User: An arginine on a helix of my target, UPF0311 protein A2W34_03025 from unclassified Chloroflexota, meets several parts of an 83-residue minibinder. What does the interface look like?

Target: MDEPRFEPLFDMKVELEPPQMIGQTPQGNRQIFYVRSGTFEGPRMKGEVLPGGGDWFLLRPDNVGELDVRGTLKTHDDALIYATYRGIFSASQEAWEKIYRGDPVDRDQYYFYTAPMFQTSAPAYLWLNRILAVGIGSPVPGGVSYQVFALA

Starting binder: SKEEELNRFYNALAYALSLFNNQKDIQEILKEAKKARKEYPDELIAIYKKSKNSKELLNEMRDFFKSKGKDKVAEKFDRLMAQ

Modelled complex:
């Protein structure tokens, strides 16, 4: 059986605004988190996460969170990159309470992975339009962090 | 920092309220919490640190608002938690 190979793309930290609590809808518990700021750095690219993006997060009744993220990355050499993520953030109700409180939570208390995709017209970064990526997410106080890998 | 602790307090409160159905009451409570954050930051941090879960936080915040003469806000907590 062939195994997928992954190469580091970048690490990213995102600071989020407090949630806009839409609340219990027929579709689930809708929460909107706007990006306040962020940074990313990796072997081939580094820069900032611009404000104006967000996560249109849905917390389902079965405690599975569905991420729906859109944002803009700005590289240190002034390229703009559109980034989008879908993802699954699953945890017990007890773990969710810790996460929202900003209390410590061990990695084995949640499942948090994303599938980022990128679009850009910047010549130095056109290769981003041709890859698939995965992210390993971690909650942090006031935001989230990701280790992002390109499928090789 | 004090600002980080106030943000953790707010996120915890917003999550706890999001467990209930009544957006109007939830938003009015969050609005009052933002005002209280400016006026009583140390008391809110103490409440956040004392509470261990959503239920305790909601009860402590209800009592906090009642202690400040905000009886109509405290009644919103009672209405939400009675669901």
């Amino acid at each position: 059986m062939d195994e997928p190979r992954f190469e580091p793309l970048f690490d990213m930290k995102v600071e989020l605004e407090p949630p806009q609590m839409i609340g219990q809808t027929p579709q689930g518990n809708r929460q909107i988190f706007y990006v306040r700021s962020g940074t990313f750095e990796g072997p081939r690219m580094k820069g900032e996460v611009l404000p104006g993006g967000g996560d249109w997060f849905l917390l389902r009744p079965d405690n599975v969170g569905e991420l729906d993220v859109r944002g803009t990355l700005k590289t240190h050499d002034d390229a703009l990159i559109y980034a989008t993520y879908r993802g699954i953030f699953s945890a017990s109700q007890e773990a969710w309470e810790k996460i929202y409180r900003g209390d410590p939570v061990d990695r084995d208390q949640y499942y948090f992975y994303t599938a980022p995709m990128f679009q850009t017209s910047a010549p130095a970064y056109l290769w981003l339009n041709r890859i698939l990526a995965v992210g390993i997410g971690s909650p942090v106080p006031g935001g989230v962090s990701y280790q992002v890998f390109a499928l090789a | 920092s004090k600002e980080e602790e106030l943000n953790r307090f707010y996120n915890a409160l917003a999550y706890a309220l999001s467990l209930f159905n009544n957006q109007k009451d939830i938003q009015e409570i969050l609005k009052e919490a933002k005002k209280a954050r400016k006026e009583y930051p140390d008391e809110l941090i103490a409440i956040y640190k004392k509470s261990k879960n959503s239920k305790e936080l909601l009860n402590e915040m209800r009592d906090f608002f009642k202690s400040k003469g905000k009886d109509k806000v405290a009644e919103k907590f009672d209405r939400l938690m009675a669901q």

Expert: That is target Arg101, contacted by binder Ala12, Tyr48 and Ser51. The binder's first helix also lies against target Pro18, Met21, Glu97 and Tyr100. All structures and outcomes here are computed, not measured, and may be mistaken.

User: Binder Tyr15, in helix 1, rests against target Glu97 and Tyr100. What does Y15E do?

Expert: It ranks far worse than the start, with no reliable binding arrangement. Losing the ring and putting a negative charge beside Glu97 may both hurt.

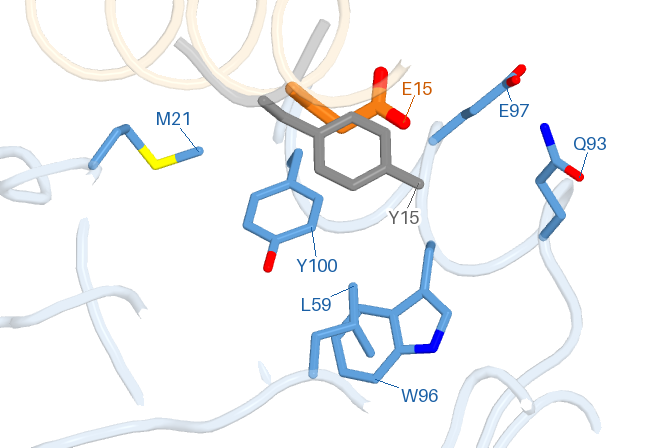
Y15E near target Glu97 and Tyr100, with the old side chain gray, the new one orange and target residues blue. In every panel, a dashed line is a polar contact in that particular model; the discussion ignores those that don't recur across predictions.

User: Would Y15L suit those same neighbours?

Expert: It is predicted to weaken binding greatly, and the binder's placement becomes uncertain. Hydrophobic character alone seems insufficient.

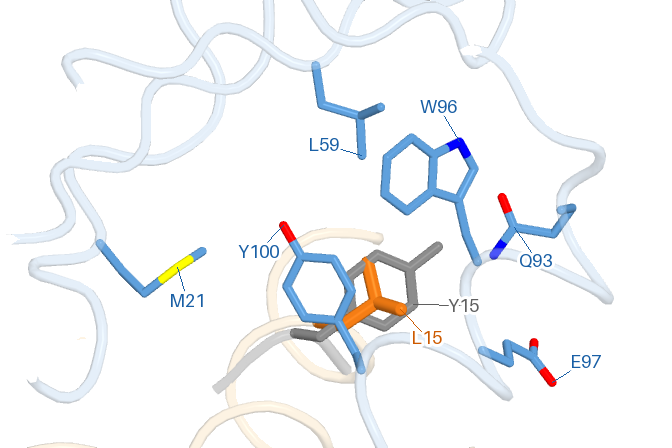
Y15L beside target Trp96, Glu97 and Tyr100.

User: Binder Tyr10 leans on target Pro18. How about Y10P?

Expert: That ranks worse. Proline keeps the contact but, lacking a backbone NH, probably strains helix 1.

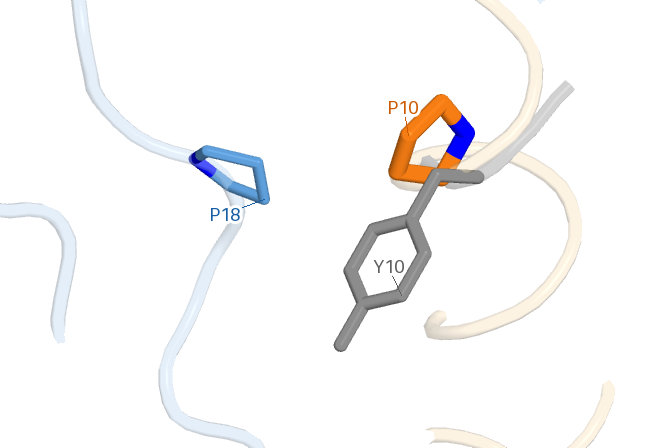
Y10P beside target Pro18.

User: And F20W, where the binder's loop phenylalanine grazes target Gln24?

Expert: The variant ranks worse. Tryptophan is just as peripheral, so the contacts offer no explanation.

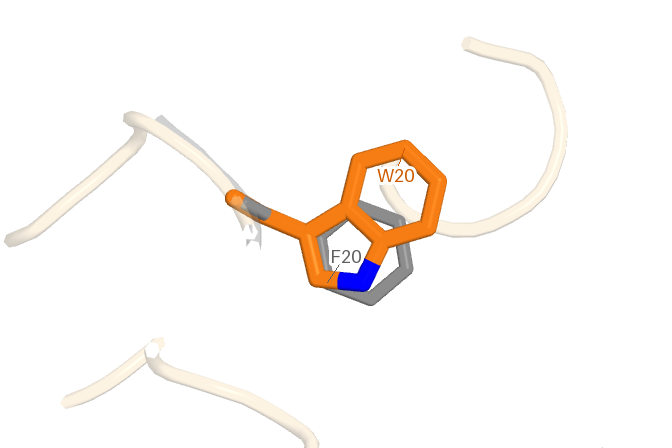
F20W, with no target residue close enough to draw.

User: Back at binder Tyr15, against target Glu97 and Tyr100, what about Y15M?

Expert: It ranks far worse and yields no dependable pose. A flexible chain apparently cannot replace the flat, hydroxyl-bearing ring.

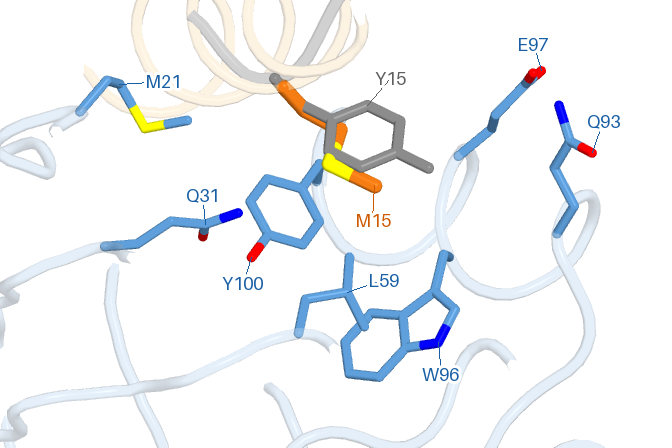
Y15M among target Trp96, Glu97 and Tyr100.

User: Binder Ala12, in helix 1, touches target Arg101. What happens with A12L?

Expert: Binding is predicted to weaken. Leucine still touches Arg101, and binder Ser54 gains a hydrogen bond to target Glu97, but binder Ser51 loses one to Arg101. The added bulk may displace the arginine.

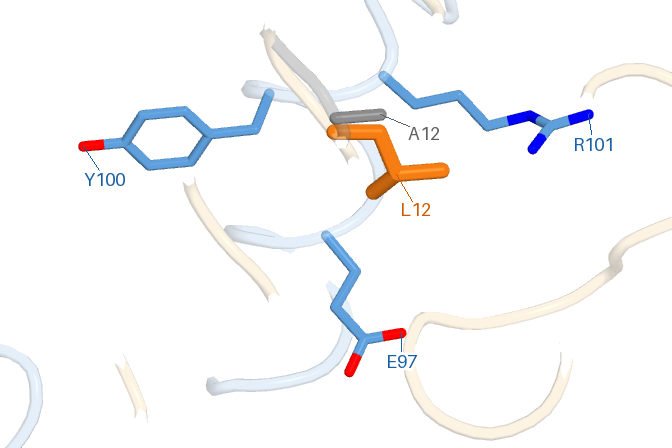
A12L near target Glu97, Tyr100 and Arg101.

User: What of A14D, where that helix meets target Met21?

Expert: It ranks about the same, so the start remains the current lead. Aspartate keeps the contact. A new hydrogen bond from binder Ser54 to target Glu97 may offset lost contacts with target Pro18, Ile22 and Pro141.

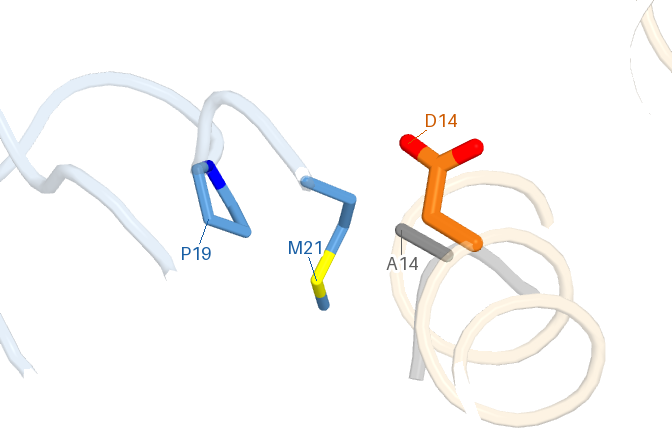
A14D beside target Pro19 and Met21.

User: Suppose N7D, Q23K and Y48L come together. Binder Asn7 (helix 1) brushes target Arg36, Gln23 (helix 2) hydrogen-bonds to target Ile22's backbone, and Tyr48 (helix 3) lies against target Arg101 and hydrogen-bonds to it.

Expert: This variant ranks better and becomes the current lead. Asp7 forms a salt bridge with Arg36 and touches target Pro18. Lys23 loses the Ile22 bond and only skims target Gln24, while Leu48 keeps the packing and its own backbone bond to Arg101. The salt bridge plausibly helps, but no change is isolated.

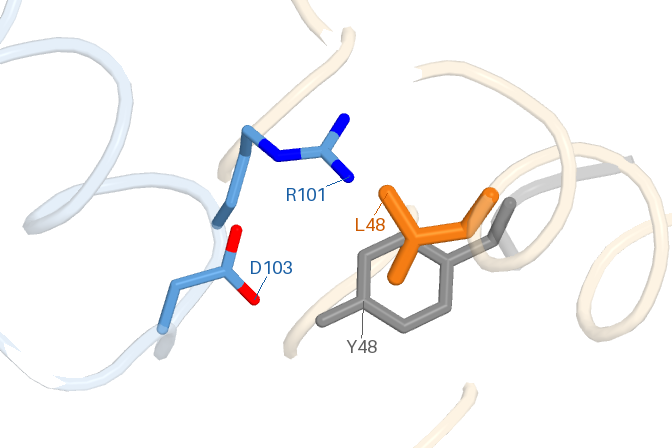
Y48L near target Arg101 and Asp103.

User: Binder Asn11, in helix 1, hardly reaches target Pro18, Pro19 and Tyr100. How does N11T fare?

Expert: It is predicted to strengthen binding and is carried forward. Thr11 settles against Pro19, its methyl group probably suiting that nonpolar ring. Binder Ser54 gains a backbone bond to target Glu97, though some packing on target Trp96 and Arg101 is lost.

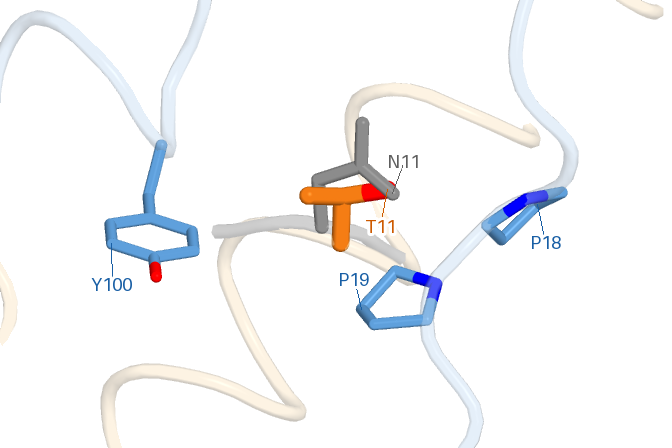
N11T among target Pro18, Pro19 and Tyr100.

User: And N53H, in a binder loop that lightly touches target Glu97 and Arg101?

Expert: It ranks far worse than the current lead, with no trustworthy placement. The asparagine's faint contacts do not explain so large a drop.

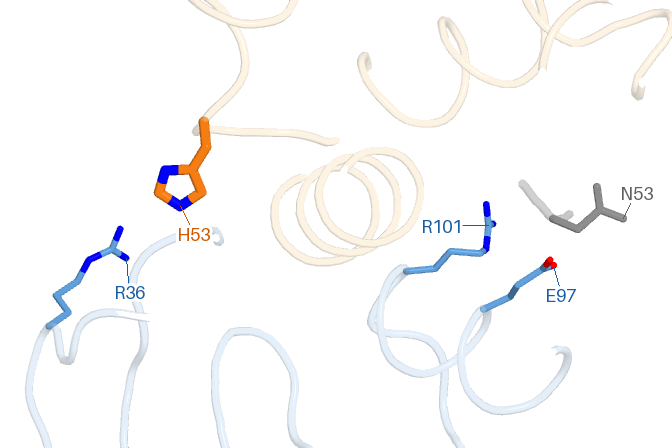
N53H laid onto the earlier pose, near target Glu97 and Arg101.

User: What about Y10F, Y15F and S54G? Binder Tyr10 meets target Pro18, Tyr15 meets target Glu97 and Tyr100, and Ser54 in helix 4 bonds through its backbone to Glu97.

Expert: Together they are predicted to weaken binding sharply. Phe10 has no steady contact, Phe15 lies against target Met21, Leu59, Trp96 and Tyr100, and Gly54 keeps the backbone bond. The salt bridge to target Arg36 disappears. The lost hydroxyls may matter, but the blame cannot be divided.

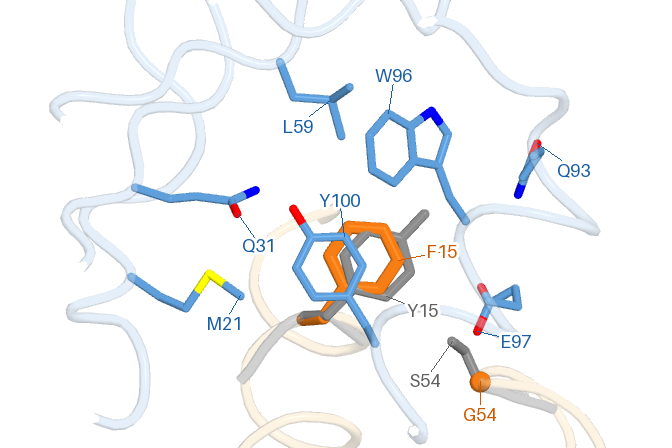
Y15F and S54G with target Met21, Leu59, Trp96, Glu97 and Tyr100.

User: Consider R8E, Y15W and K52N. Binder Arg8 bonds to target Arg101's backbone, touches target Gly102 and pairs with target Asp103. Binder Tyr15 sits as before, and Lys52, in a binder loop, grazes Arg101.

Expert: The combination ranks far worse. Glu8 makes only glancing contacts, Trp15 adds target Leu59 and Trp96, and Asn52 stays marginal. New backbone bonds appear elsewhere, but binder Ser51 loses a bond to Arg101. Charge reversal near Asp103 or the larger ring could be responsible.

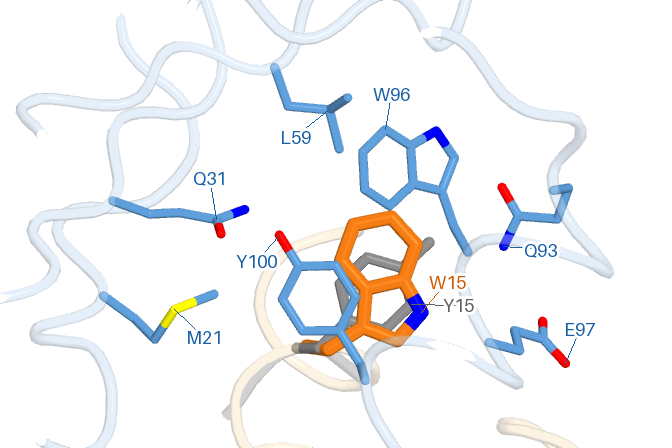
Y15W among target Leu59, Trp96, Glu97 and Tyr100.

User: Binder Ser18, in helix 1, touches target Met21 and hydrogen-bonds to target Gln24 and Asn29. What does S18E do?

Expert: It is predicted to weaken binding greatly. Glu18 keeps Met21 and Asn29 but loses its backbone bond to Gln24, and binder Asn21 slips off Gln24 too. Glutamate may be too long here.

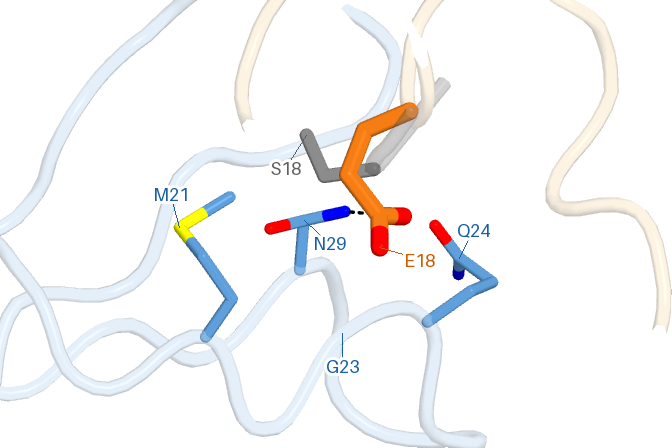
S18E near target Met21, Gln24 and Asn29.

User: And the uncharged S18Q in that same spot?

Expert: That also ranks far worse. Gln18 bonds to target Gln24 and Asn29 but leaves target Met21, while binder Arg8 and Asn21 lose contacts. Both results point to size more than charge.

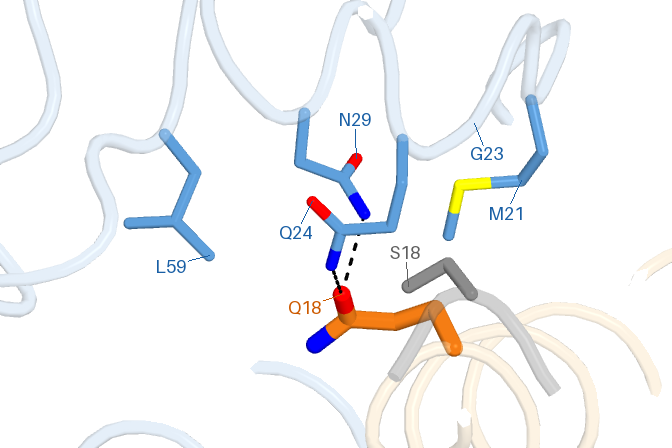
S18Q near target Met21, Gln24 and Asn29.

User: Binder Asn21, in a loop, rests on target Gln24. What about N21E?

Expert: The ranking is essentially unchanged, and the change is not kept. Glutamate makes the same contact, which seems to tolerate the charge.

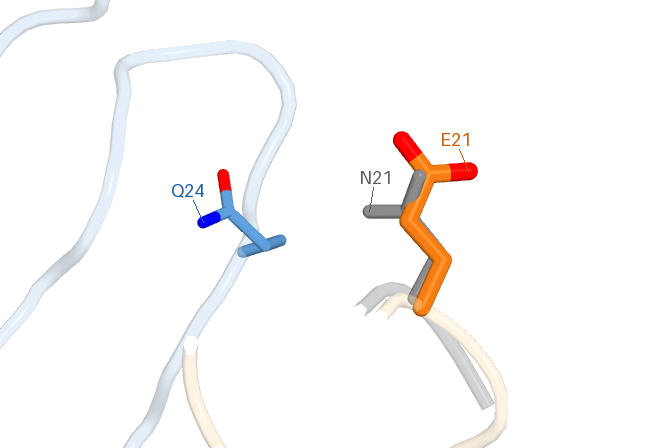
N21E beside target Gln24.

User: How do D7E, A12P and Y15D fare together? The old residues contact target Pro18 and Arg36, Arg101, and Glu97 and Tyr100, respectively.

Expert: They rank far worse, leaving no convincing complex. A proline within helix 1 and an acid replacing the tyrosine are both plausible causes.

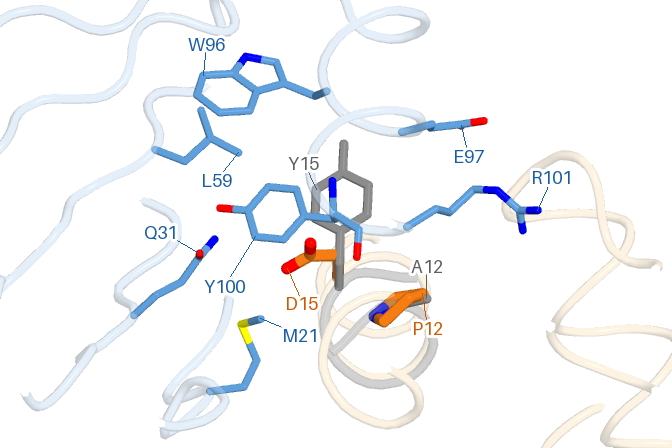
Y15D and A12P laid onto the earlier pose, near target Glu97, Tyr100 and Arg101.

User: In the current lead, binder Lys23 hydrogen-bonds to target Gln24's backbone. What does the reversal K23Q do?

Expert: It ranks better and is kept. Gln23 regains target Ile22's backbone, and binder Gln27 bonds to target Met21's backbone. Amides, which both donate and accept hydrogen bonds, probably suit this strand. The earlier joint gain therefore likely comes from N7D, Y48L or both.

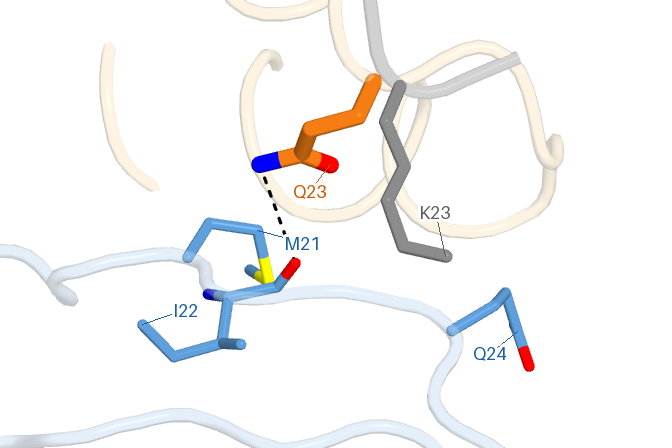
K23Q beside target Met21, Ile22 and Gln24.

User: What about R8Y, F20L and K52R? Binder Arg8 now touches target Gly102, while binder Phe20 and Lys52 skim target Gln24 and Arg101, respectively.

Expert: Binding is predicted to weaken greatly. Tyr8 lies against target Arg101, Gly102 and Pro141 and bonds to the backbones of target Val140 and Gly142. Leu20 and Arg52 stay peripheral, and binder Asn21 loses Gln24. These contacts do not readily explain the drop.

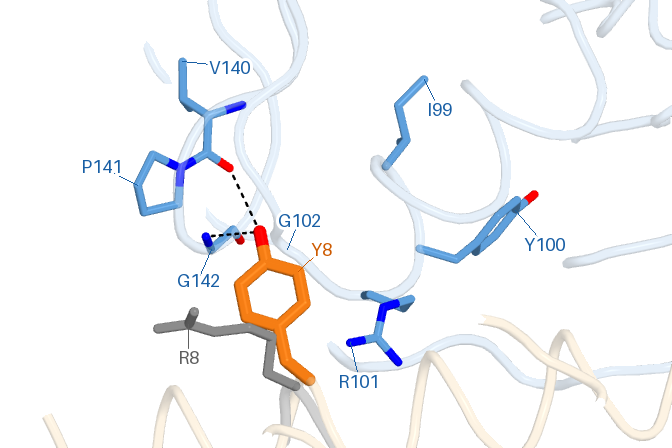
R8Y among target Arg101, Gly102, Val140, Pro141 and Gly142.

User: Which design comes out best, and what does this target want?

Expert: The design carrying N7D, N11T and Y48L, which ranks far better than the start and has a confidently predicted interface.

Final binder: SKEEELDRFYTALAYALSLFNNQKDIQEILKEAKKARKEYPDELIAILKKSKNSKELLNEMRDFFKSKGKDKVAEKFDRLMAQ

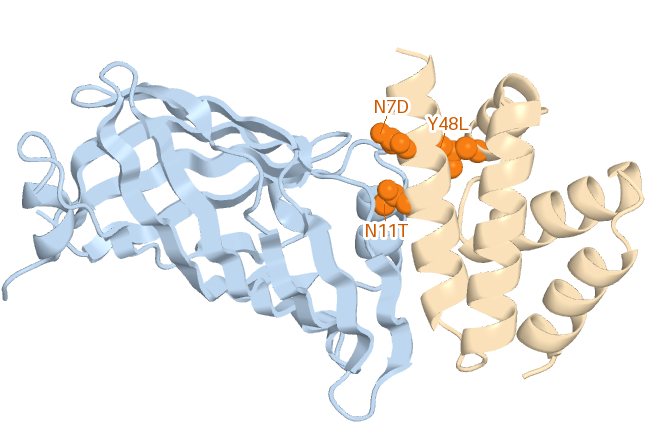
The final complex, with the target pale blue, the binder pale orange and side chains differing from the start as orange spheres.

The predictions favor an interface carried by binder helix 1: aspartate at 7 facing target Arg36, threonine at 11 against target Pro19, tyrosine at 15 against target Glu97 and Tyr100, and small residues at 12 and 18, here alanine and serine. Binder glutamines at 23 and 27 bond to the target strand's backbone, while binder Leu48, Ser51 and Ser54 hold target Arg101 and Glu97.

They disfavor replacing binder Tyr15, lengthening side chains 12 or 18, and putting proline in helix 1. Tryptophan at 20 and histidine at 53 also rank worse, so lightly contacting positions are not automatically free to change.